Designing a minibinder for an archaeal FCP1 homology domain-containing protein

A loop tyrosine stands out on the target, an FCP1 homology domain-containing protein from Archaea. Two of the starting binder's three helices meet it, within a site that mixes nonpolar and acidic side chains.

Target sequence: MRLLILDLDGTLWDHEDASRLTPPYEFHGDYLVDAYGEELHLFPGVREFLDWASERFLLSIASWNVEEKVRPILEGFGLWDYFLFPKIEGHPNKADMIRRTIEELESIGYTIDDVIYVDDRAIHVDKIKQELPDVDFIHMWVDVKSFEELKQLLEKLD

Starting binder, 79 residues: MSKEERRRERQERGALGPVPIKLERMDQVMSKQLGRLGRTMRRLAAAPGSEDRARLAASVARRIAMIDELIAESARALQ

All structures and changes in binding here come from computation, not experiment. Each variant is built on the best design so far, called the incumbent, and ranked against it. Mutations are always in the binder.

1. Binder Arg25 rests on target Phe85, and binder Glu73 on target Ile108 and Gly109. With Arg25 to Met and Glu73 to Phe, does the binder attach better? Result: No, it is predicted to attach about as before, and neither mutation is kept. Both positions retain their partners, with Met25 adding target Glu104 and Phe73 adding target Ser107. Touching more of the target need not help.

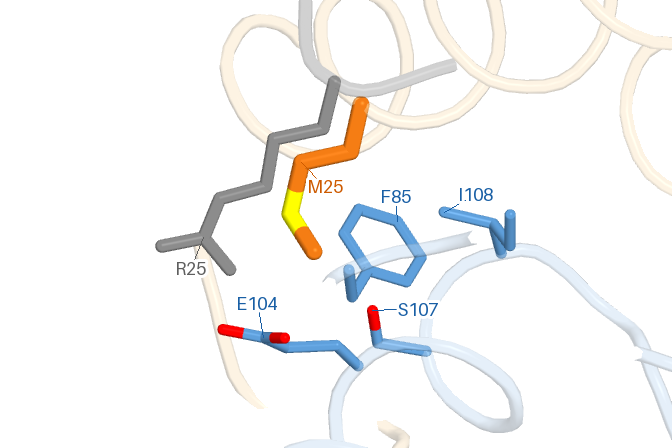
Arg25 to Met near target Phe85, Glu104, Ser107 and Ile108, with the old side chain gray, the new one orange and target residues blue. In every panel, a dashed line is a polar contact in that particular model; the description keeps to bonds found in a majority of the models.

2. Binder Thr40 hydrogen-bonds to target Glu55. Does Thr40 to Ala compromise binding? Result: Yes, predicted binding is weaker, so Thr40 stays. The new arrangement cannot be modelled reliably. Alanine lacks the hydroxyl that made the bond, but that explanation remains tentative.

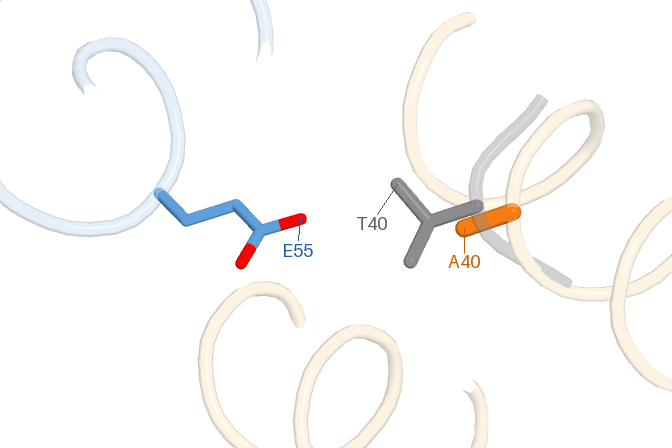
Thr40 to Ala beside target Glu55.

3. Arg36, in the binder's second helix, forms a salt bridge with target Asp51 and both touches and hydrogen-bonds to target Tyr82. Does Arg36 to Leu disrupt association? Result: No, predicted association is greatly promoted, and this variant becomes the incumbent. Leu36 lies against target Asp81 and Tyr82, while binder Arg39 gains hydrogen bonds to target Tyr82 and the Gly78 backbone. Leucine probably suits the aromatic ring, leaving the polar contacts to the neighbouring arginine.

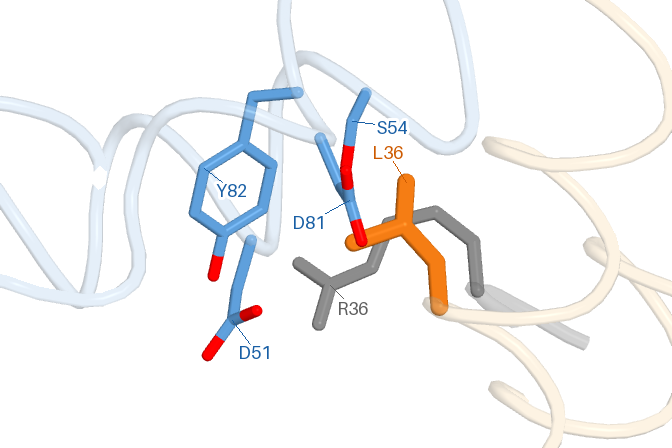
Arg36 to Leu among target Asp51, Ser54, Asp81 and Tyr82.

4. Glu73, in the binder's third helix, now touches target Gly109 and Tyr110. Is it true that the Glu73 to Ala variant binds more poorly? Result: No, it is predicted to bind more strongly and becomes the incumbent. Ala73 keeps both contacts. The backbone of binder Ser74 gains a hydrogen bond to that of target Ile108, and binder Arg76 gains one to the target Gly109 backbone. A small side chain may let the helix settle against this loop, which the bulky phenylalanine of variant 1 presumably could not.

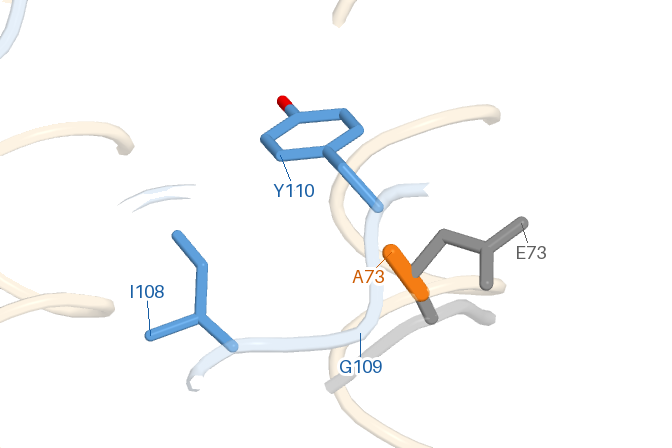
Glu73 to Ala beside target Ile108, Gly109 and Tyr110.

5. In the binder's first helix, Lys3 pairs with target Asp114, bonds to the Asp113 backbone and touches Asp134. Binder Gly14 grazes target Ser107. Do Lys3 to Arg and Gly14 to Ala improve attachment? Result: No, modelled attachment is much the same, and neither is kept. Arg3 forms salt bridges with target Asp114, Asp134 and Asp136, and Ala14 meets target Glu106. The extra charge pairs may barely repay the cost of shedding water.

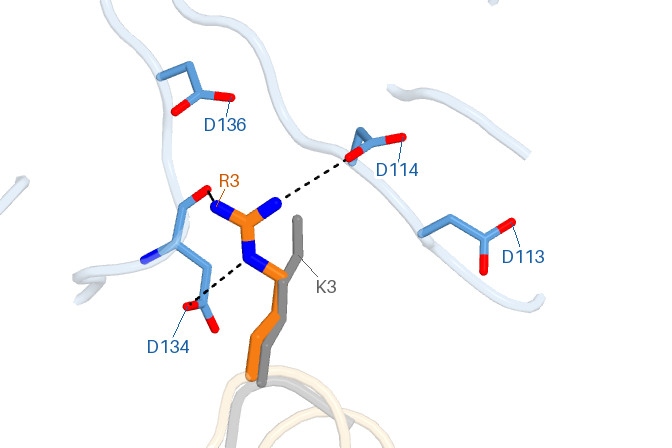
Lys3 to Arg among target Asp113, Asp114, Asp134 and Asp136.

6. Binder Arg63 forms salt bridges with target Asp51 and Glu55 and hydrogen-bonds to target Ser54. Does Arg63 to Met compromise binding? Result: No, it is predicted to match the incumbent, which stays. Met63 retains only the packing against Glu55, suggesting that the polar contacts here bring little net benefit.

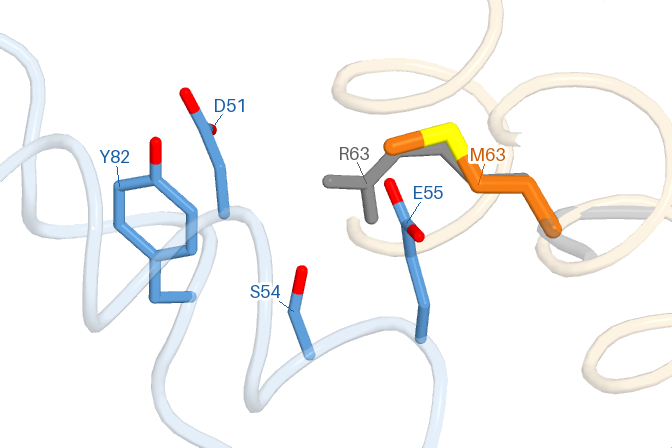
Arg63 to Met near target Asp51, Ser54, Glu55 and Tyr82.

7. Ala77, near the binder's end, sits against target Ile108. Does Ala77 to Gln disrupt association? Result: No, computed association is essentially unaffected, and Ala77 stays. Glutamine also reaches target Ser107 and Gly109, apparently without useful gain.

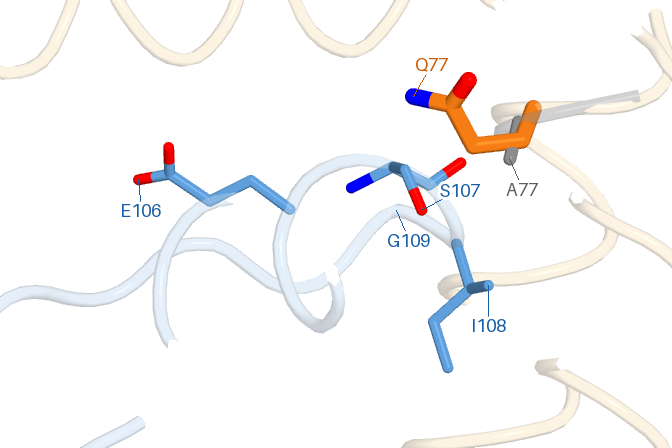
Ala77 to Gln beside target Ser107, Ile108 and Gly109.

8. Ala77 to Met offers target Ile108 a longer nonpolar partner than the alanine. Does this variant bind more poorly? Result: No, predicted binding is comparable, and the incumbent stands. Methionine touches the same target residues as glutamine did, so this position seems tolerant of both size and polarity.

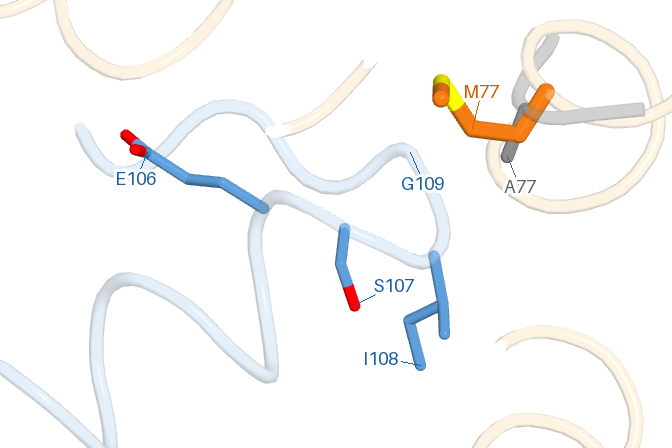
Ala77 to Met beside target Ser107, Ile108 and Gly109.

9. Binder Lys32 lies along target Asp81 and Leu84 and hydrogen-bonds to the Phe83 backbone. After Lys32 to Arg, does the binder attach better? Result: No, it is expected to attach about as before, so Lys32 stays. Arginine preserves these contacts and adds packing and a backbone hydrogen bond at target Trp80. Either long, positive side chain appears to serve.

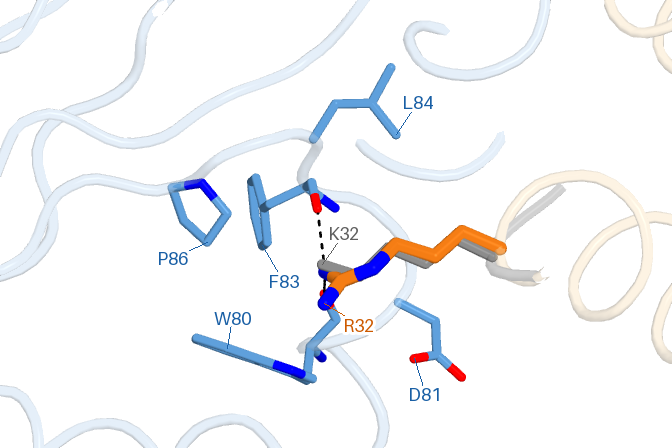
Lys32 to Arg among target Trp80, Asp81, Phe83 and Leu84.

10. Binder Arg62 leans on target Glu55 and Arg56, despite sharing the latter's charge. Does Arg62 to Val compromise binding? Result: Yes, predicted binding falls sharply, and Arg62 stays. Valine touches only Glu55, and contacts shift in the first helix, where binder Arg10 loses its salt bridge with target Glu106. Arginine's reach and its charge near Glu55 probably outweigh any repulsion, and valine is also less suited to a helix.

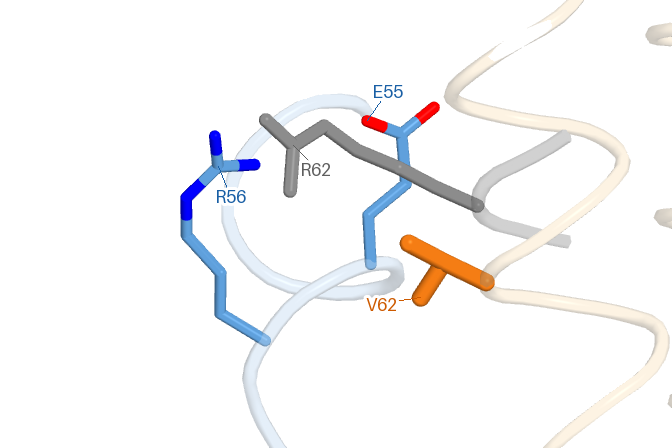
Arg62 to Val beside target Glu55 and Arg56.

11. Gly17, in a binder loop, has no steady partner, while binder Met26 touches target Ile108. Do Gly17 to Val and Met26 to Ile disrupt association? Result: No, modelled association is promoted, and both pass into the new incumbent. Val17 meets target Ser107, Ile26 stays on Ile108, and binder Arg13 gains a salt bridge with target Glu103. Added packing or a stiffer loop could explain this, but neither mutation can be credited alone.

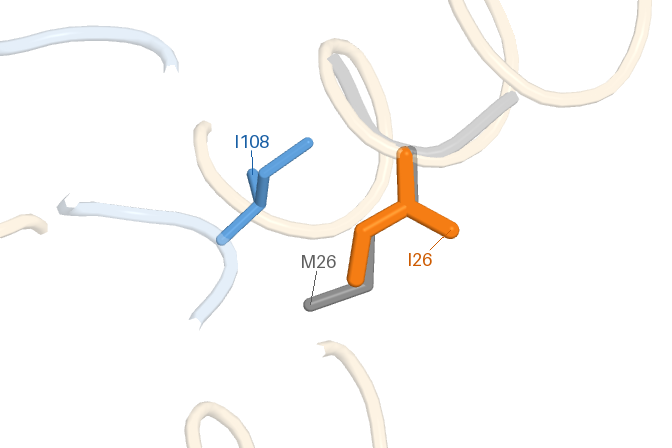
Met26 to Ile beside target Ile108.

12. Binder Lys32 now bonds to the backbones of target Trp80 and Phe83, still lying along Asp81 and Leu84. Is it true that the Lys32 to Ile variant binds more poorly? Result: Yes, it is predicted to bind far more poorly and is dropped. Isoleucine only brushes target Asp81, Phe83 and Leu84. Since arginine is tolerated, the position likely needs a long side chain that donates hydrogen bonds to backbone carbonyls.

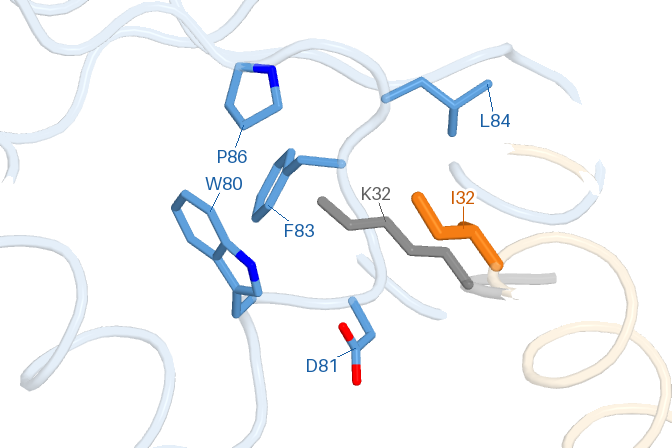
Lys32 to Ile among target Trp80, Asp81, Phe83 and Leu84.

13. Binder Arg7 forms a salt bridge with target Asp113. Does Arg7 to Gln make the binder attach better? Result: No, computed attachment is about the same, and Arg7 stays. Gln7 bonds to the target Ile112 backbone, and binder Gln11 to target Thr111, perhaps offsetting the lost bridge.

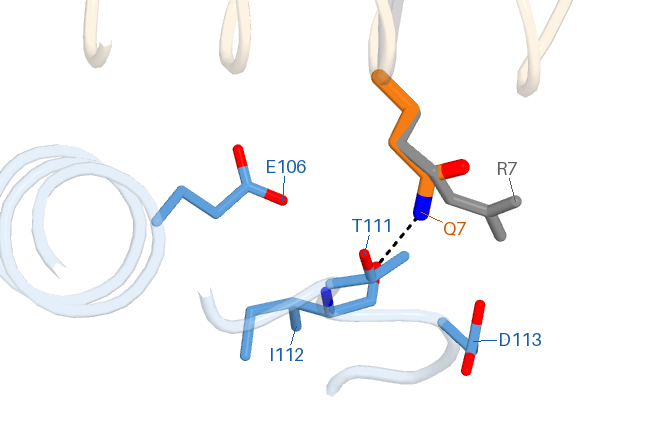
Arg7 to Gln near target Thr111, Ile112 and Asp113.

14. Binder Arg76 hydrogen-bonds to the backbone of target Gly109. Does Arg76 to Glu compromise binding? Result: Yes, predicted binding weakens, so Arg76 stays. Glu76 finds no lasting partner, and binder Lys32, Arg62 and Arg63 also lose contacts. The likely cause is that glutamate cannot donate the bond, and its charge may suit this acidic site poorly.

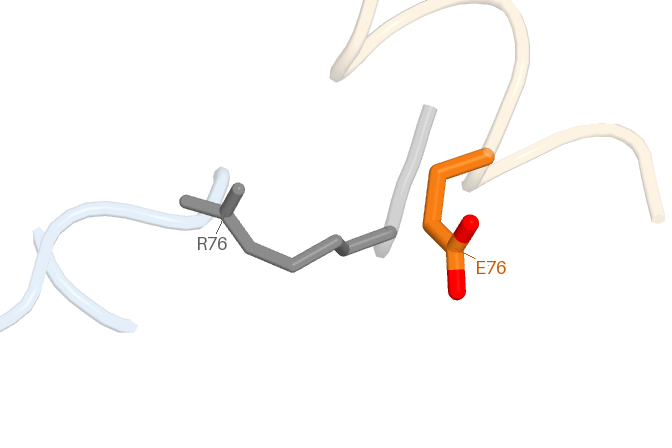
Arg76 to Glu, with the old binder laid onto the new pose and no target residue near enough to draw.

15. Binder Gln11 only skims target Glu106 and Thr111. Does Gln11 to His disrupt association? Result: No, predicted association is about unchanged, and Gln11 stays. Histidine just reaches Glu106, so both residues seem peripheral.

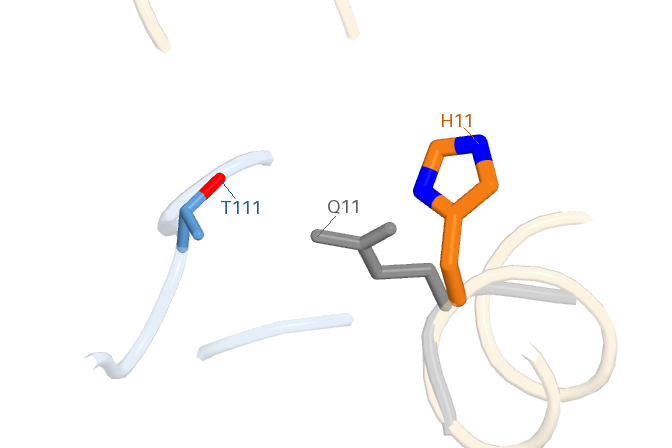
Gln11 to His near target Thr111.

16. Binder Ser59 hydrogen-bonds to target Glu55. Does the Ser59 to Asn variant bind more poorly? Result: Yes, modelled binding is weaker, and Ser59 stays. Asparagine touches Glu55 without the bond, and although binder Thr40 and Arg62 gain bonds to that residue, binder Lys32 and Leu36 lose contacts elsewhere. The larger amide may nudge the helices out of their better fit.

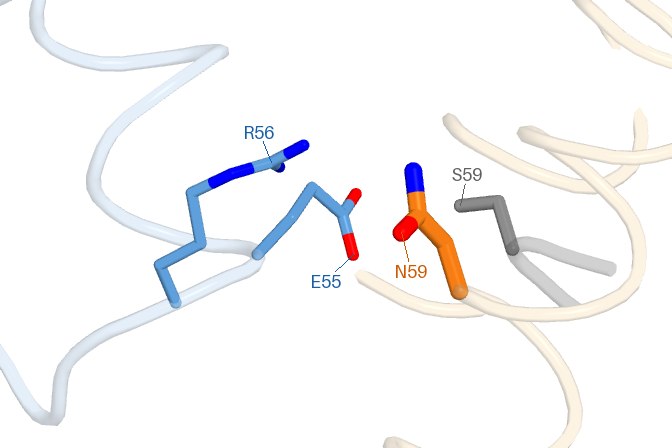
Ser59 to Asn near target Glu55 and Arg56, with the old binder laid onto the new pose.

The best design overall is variant 11, which carries Gly17 to Val, Met26 to Ile, Arg36 to Leu and Glu73 to Ala. It is predicted to bind far better than the start, and its interface is modelled with confidence.

Final sequence: MSKEERRRERQERGALVPVPIKLERIDQVMSKQLGLLGRTMRRLAAAPGSEDRARLAASVARRIAMIDELIAASARALQ

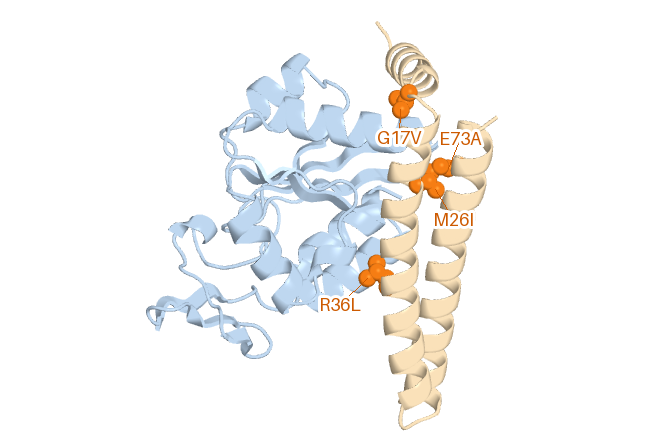
The final complex, with the target pale blue, the binder pale orange and side chains that differ from the start as orange spheres.

Against this target, the predictions favor leucine at binder position 36, beside target Tyr82, and a small residue at 73, against target Gly109 and Tyr110. They favor binder Val17 and Ile26 as a pair, near target Ser107 and Ile108. They also favor long, positive side chains at binder positions 32, 62 and 76, and a small hydroxyl at 59, facing target Glu55, with less clear structural support for one at 40.

The substitutions to avoid are short, branched nonpolar residues at 32 or 62, an acid at 76, asparagine at 59 and alanine at 40. Those tried at binder positions 7, 11, 63 and 77 make little predicted difference, so a contact's presence alone does not show that it carries the interface.